A tryptophan, the only one in the chain, sits on a loop at the edge of the site considered here. The target is the ribonuclease VapC from a Flavobacteriales bacterium, and the binder is a nanobody. Every structure and binding outcome below is a prediction from modeled complexes, with nothing measured.

Target sequence: MSGESLVLDTNVALFLLRGDRSAADAIAGQRVVISFITYMELLSKPGMSRAETKAVTAFVNEWPMIELDARIMEEAIRLRKTYRLKIPDAIVAATALTQQIPLLTADGDFERIKDEVAVLMYEV

Starting binder: QVQLVESGGGLVQPGGSLRLSCAASRSSIRYSNVGWYRQAPGKERESVASHPYGGSPEYADSVKGRFTISRDNAKNTVYLQMNSLKPEDTAVYYCTTKGPFVDEESWGQGTQVTVSS

Numbering is sequential along each chain rather than following an antibody scheme. The target's Trp63 lies beside a largely helical surface, where nonpolar Leu16, Leu17 and Phe59 mix with charged Arg18, Arg21, Glu52 and Glu62. The nanobody meets it with three loops, CDR1, CDR2 and CDR3. Each trial mutates the parent, meaning the best design so far.

## Trial 1: P100V

The binder's Pro100, in CDR3, rests against the target's Leu17, Glu52 and Ala55. Is P100V expected to increase affinity?

Result: Yes, an increase is expected, and this design becomes the parent. Valine keeps those neighbors and adds a backbone hydrogen bond with Leu17, plausibly because it has the amide hydrogen that proline lacks. The gain comes despite a few lost contacts, including a hydrogen bond from the binder's Phe101 to Glu52.

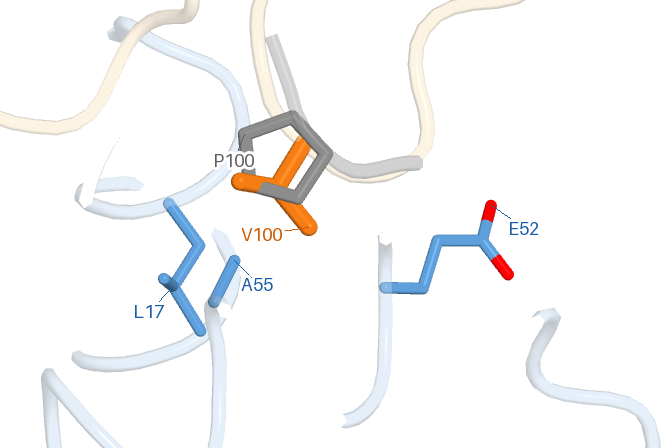
P100V beside the target's Leu17, Glu52 and Ala55, with the old side chain gray, the new one orange and target residues blue. These views use one predicted model apiece and draw its polar contacts as dashes; the discussion ignores those that don't recur across predictions.

## Trial 2: G55S, G99P and F101L

The binder's Gly55, in CDR2, has no steady contact. In CDR3, Gly99 grazes the target's Leu17 and Arg18, while Phe101 lies against Leu14, Leu17, Lys45, Met48, Glu52 and Val56. What do G55S, G99P and F101L together do to the interaction?

Result: They are predicted to tighten it, and all three carry forward. Ser55 brushes the target's Lys54, and Pro99 settles against Arg18 and Gly19. Leu101 touches only Leu17 and Glu52 but forms a backbone hydrogen bond with Leu17. The framework also engages the target's Arg21, through backbone hydrogen bonds from Ala24 and Ser25 and packing by Asn76. A stiffer, reseated CDR3 could explain the gain, though no single mutation can take the credit.

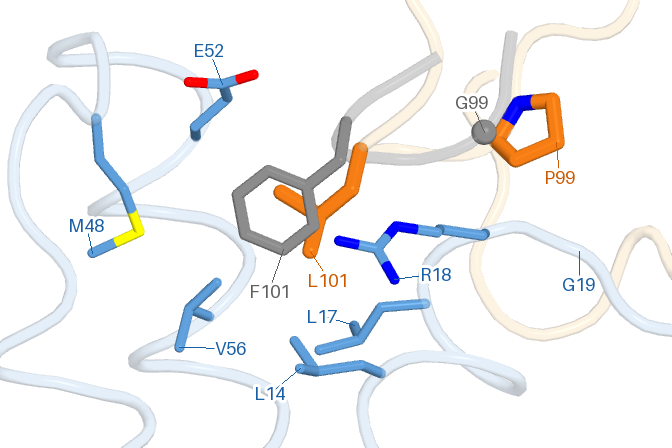
F101L and G99P near the target's Leu17, Arg18, Gly19 and Glu52.

## Trial 3: S55Q, V100L and D103P

The binder's Ser55 skims the target's Lys54, Val100 touches Leu17 and Ala55, and Asp103 in CDR3 sits near the like-charged Glu52. Should we worry that S55Q, V100L and D103P might harm binding?

Result: Yes, binding is predicted to worsen, so the parent stays. Gln55 and Leu100 repeat the old contacts, and Pro103 has no steady partner. Elsewhere, the binder's Tyr31 loses Leu17 and its Tyr53 loses Ala55. The fit may have shifted, but the cause cannot be pinned on one mutation.

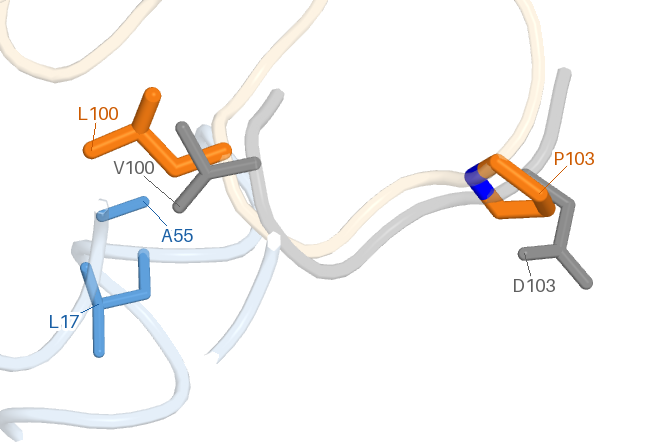
V100L and D103P, shown with the target's Leu17 and Ala55.

## Trial 4: Y31L

The binder's Tyr31, in CDR1, leans on the target's Leu16, Leu17 and Phe59. Is Y31L expected to raise affinity?

Result: No; a large decrease is expected, and tyrosine stays. Leucine touches the same three residues, so the contacts alone do not explain the drop. A broad, flat ring may fill this nonpolar patch better than a branched chain.

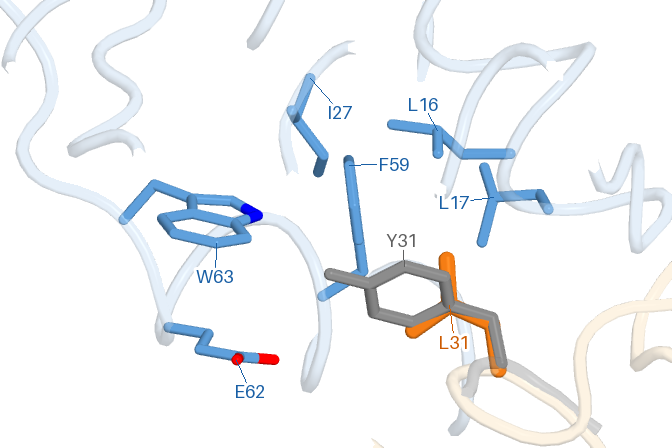
Y31L facing the target's Leu16, Leu17 and Phe59.

## Trial 5: R30Q

Next door in CDR1, the binder's Arg30 forms a salt bridge with the target's Glu62. What does R30Q do to the interaction?

Result: Nothing notable; the predicted interaction holds, and the parent is kept. Glutamine gives up the bridge and only grazes the target's Ala24. The charge pair apparently adds little, as often happens where water competes for both partners.

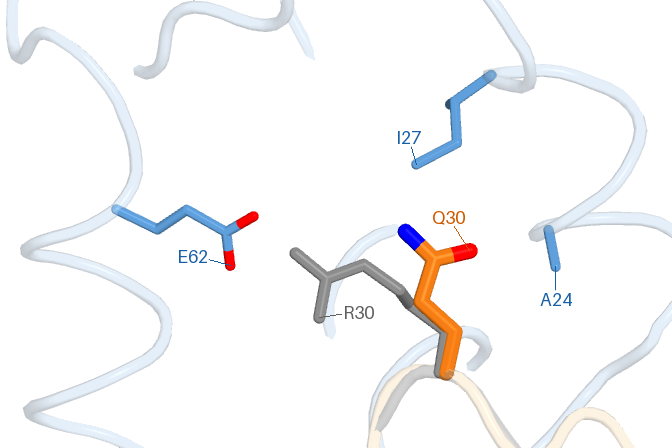
R30Q with the target's Ala24, Ile27 and Glu62.

## Trial 6: Y31F

The binder's Tyr31 still holds its ring against the target's Leu16, Leu17 and Phe59. Is there reason to fear for binding with Y31F?

Result: No, it is predicted to enhance binding, and this design becomes the parent. Phenylalanine keeps those contacts and also reaches the target's Ile27 and Trp63. Without a polar hydroxyl to accommodate, the ring can probably nestle further into the nonpolar patch.

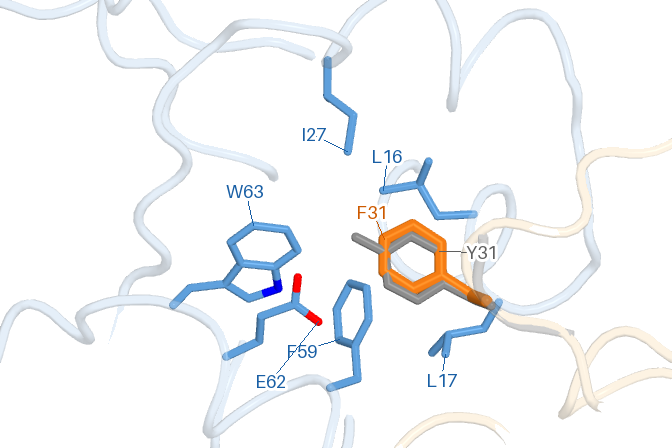
Y31F among the target's Leu16, Leu17, Ile27, Phe59 and Trp63.

## Trial 7: R26G, Y53I and P99S

The binder's Arg26, in CDR1, brushes the target's Arg21. Tyr53, in CDR2, covers Ala55, Ala58 and Phe59 and hydrogen bonds to Glu62, while Pro99 meets Arg18 and Gly19. Are R26G, Y53I and P99S expected to increase affinity?

Result: No; a large decrease is expected, and none is kept. The modeled binder has no reliable placement, so its new contacts cannot be read. Losing an aromatic ring and loosening two loops could each contribute.

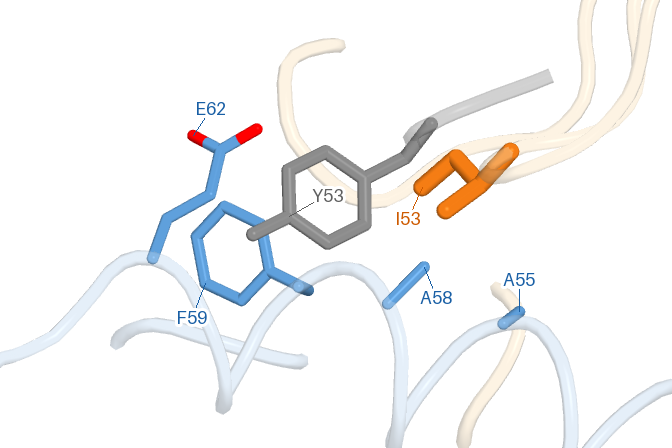
Y53I with the target's Ala55, Ala58, Phe59 and Glu62.

## Trial 8: F31R

The binder's Phe31 touches the target's Leu16, Leu17, Ile27, Phe59 and Trp63. How does F31R affect the interaction?

Result: It is predicted to loosen it greatly, so phenylalanine stays. Arginine forms a salt bridge with Glu62 but loses Leu17 and Ile27, and the binder's Ser25 lets go of Arg21. The bridge seems poor compensation for placing a charge against nonpolar side chains.

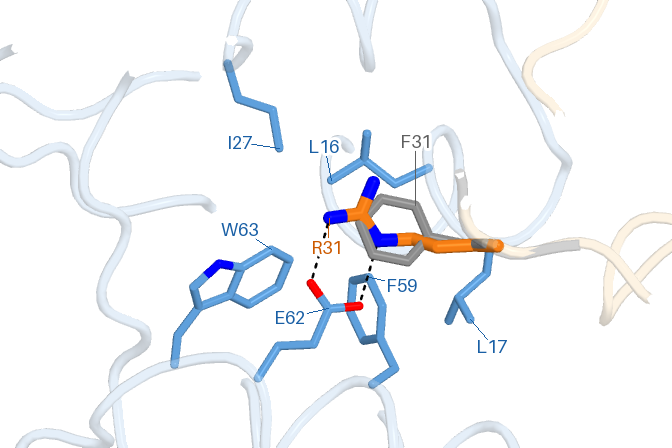
F31R near the target's Leu16, Phe59, Glu62 and Trp63.

## Trial 9: P99E

The binder's Pro99 sits against the target's Arg18 and Gly19. Should P99E worry us?

Result: Yes, binding is predicted to worsen sharply, and proline stays. Glutamate touches Arg18 without forming a salt bridge and loses Gly19. The framework's hydrogen bonds to Arg21 also vanish, as does the contact between the binder's Phe31 and Leu17. Proline may be holding CDR3 in a shape that seats the rest of the binder.

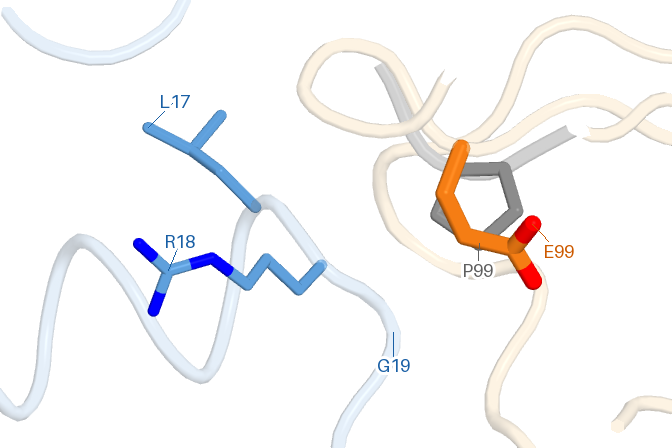
P99E beside the target's Leu17, Arg18 and Gly19.

## Trial 10: P99F

P99F puts a large aromatic side chain where the binder's Pro99 meets the target's Arg18 and Gly19. Is it expected to increase affinity?

Result: No; a decrease is expected, though smaller than with glutamate, and the parent stands. Phenylalanine retains both contacts, yet the binder's Ala24, Ser25 and Asn76 all release Arg21. Nonpolar bulk seems to replace proline's local packing but not its effect on how the binder sits.

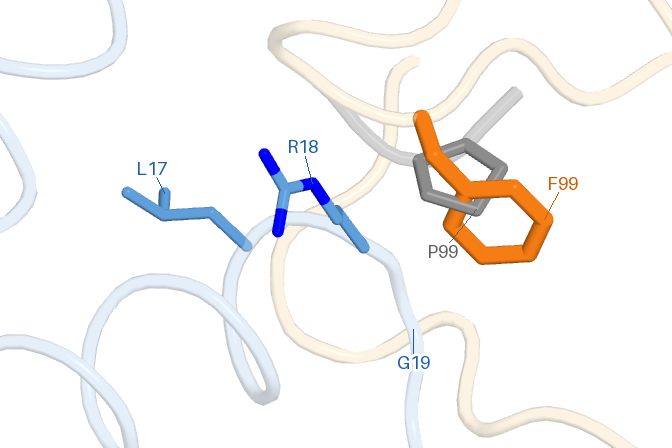
P99F beside the target's Leu17, Arg18 and Gly19.

## Trial 11: R26Q

The binder's Arg26 makes only glancing contact with the target's Arg21. What does R26Q do to the interaction?

Result: Nothing notable is predicted, so the parent is unchanged. Glutamine touches Arg21 just as lightly. These side chains probably meet too loosely for the removal of a positive charge to matter.

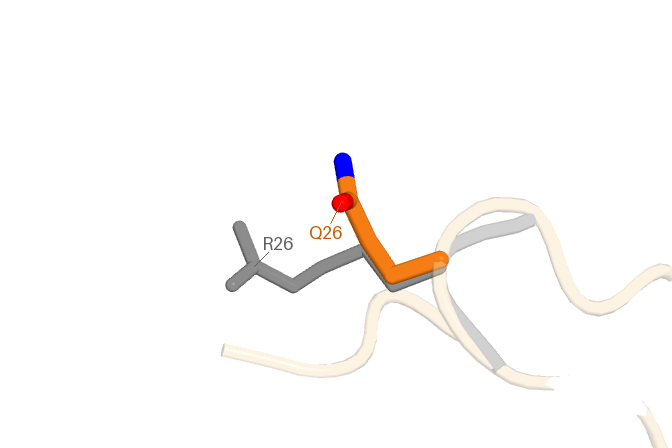
R26Q, with no target residue close enough to be drawn.

## Trial 12: D103E

The binder's Asp103 lies near the target's Glu52, and both are negative. Is D103E cause for concern?

Result: No, it seems to leave predicted binding alone, and it is not adopted. The longer glutamate has no steady contact, while the binder's Ser27 gains a hydrogen bond to the backbone of Gly19. Any repulsion from Glu52 was probably mild.

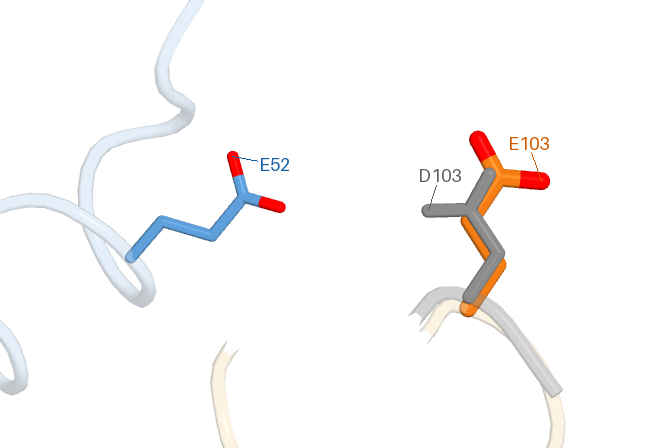
D103E and the target's Glu52.

## Trial 13: D103R

D103R reverses the charge of the binder's Asp103, near the target's Glu52. Is it expected to increase affinity?

Result: No; no change is expected, and aspartate stays. Arginine finds no lasting partner, not even Glu52. Since either charge is tolerated, this position likely faces mostly water.

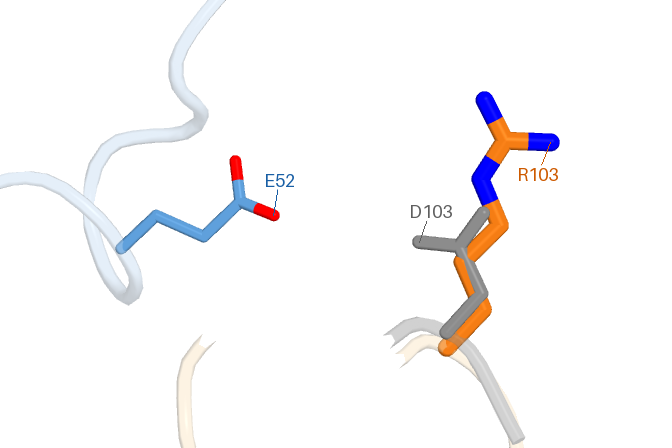
D103R and the target's Glu52.

## Trial 14: F31S

The binder's Phe31 spans the target's Leu16, Leu17, Ile27, Phe59 and Trp63. What does F31S do to the interaction?

Result: It is predicted to loosen it severely, and the parent is retained. Serine reaches only Leu17. The binder's Arg30 now touches Ile27 and Trp63, but apparently cannot fill the space the ring leaves.

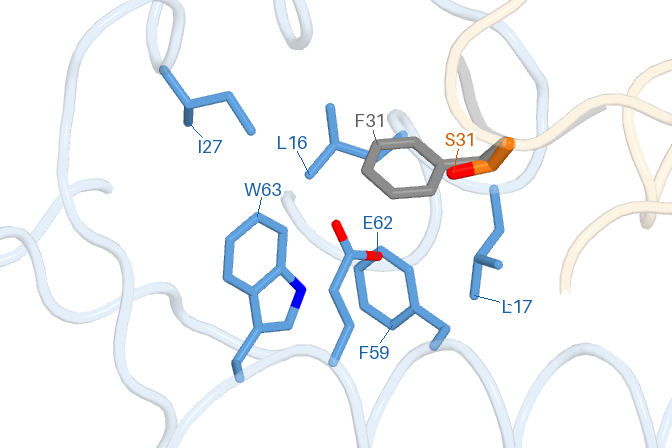
F31S facing the target's Leu16, Leu17, Ile27, Phe59 and Trp63.

## Trial 15: Y53R

The binder's Tyr53 lies across the target's Ala55, Ala58 and Phe59, with a hydrogen bond to Glu62. Should we worry about Y53R?

Result: Yes, binding is predicted to become far worse, so tyrosine stays. Arginine forms a salt bridge with Glu62 and keeps Ala55, but loses Ala58 and Phe59. Covering this helix face appears to matter more than pairing charges.

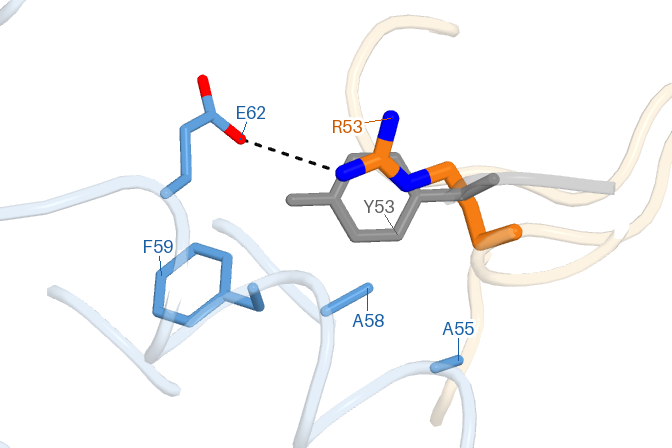
Y53R with the target's Ala55, Ala58, Phe59 and Glu62.

## Trial 16: P99D

P99D places a short acidic side chain where the binder's Pro99 touches the target's Arg18 and Gly19. Is it expected to increase affinity?

Result: No; a large decrease is expected, and proline remains. Like glutamate, aspartate touches Arg18 without a salt bridge and loses Gly19. The binder's Val100 stops packing against Leu17, and Asn76 leaves Arg21, again suggesting that proline helps position other residues.

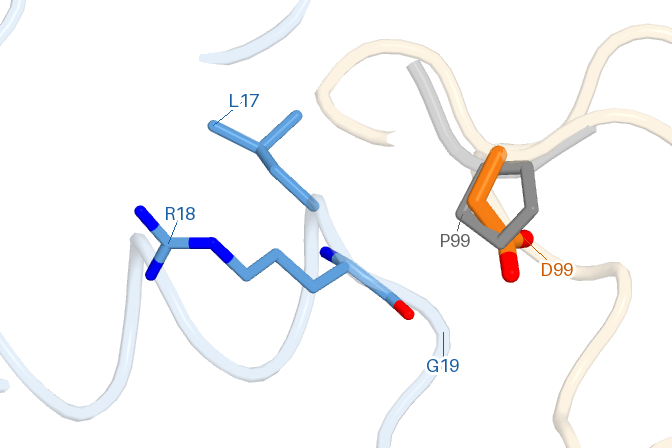
P99D beside the target's Leu17, Arg18 and Gly19.

## What this target wants

The best design comes from trial 6 and carries Y31F, G55S, G99P, P100V and F101L. It is predicted to bind far better than the start, with a confidently modeled interface.

Final binder: QVQLVESGGGLVQPGGSLRLSCAASRSSIRFSNVGWYRQAPGKERESVASHPYGSSPEYADSVKGRFTISRDNAKNTVYLQMNSLKPEDTAVYYCTTKPVLVDEESWGQGTQVTVSS

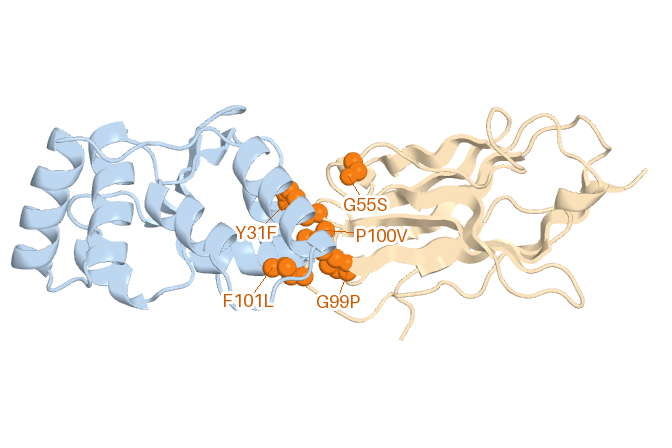
The final complex, with the target pale blue, the binder pale orange and side chains that differ from the start as orange spheres.

The predictions favor two aromatic anchors on the binder. Position 31 does best with phenylalanine, filling the target's patch of Leu16, Leu17, Ile27, Phe59 and Trp63. Position 53 favors tyrosine, which covers Ala55, Ala58 and Phe59 while hydrogen bonding to Glu62.

In CDR3, they favor proline at 99 against the target's Arg18 and Gly19, and valine at 100 with its backbone bonded to Leu17. The binder's Leu101 bonds there too, although neither it nor Ser55 is tested alone. Framework contacts with the target's Arg21 appear worth preserving, while binder positions 26, 30 and 103 tolerate the single mutations tried.

The predictions argue against a smaller side chain at 31, an acidic or bulky one at 99, and trading either aromatic anchor for a salt bridge with Glu62. Here they reward close nonpolar packing and backbone hydrogen bonds over matched charges.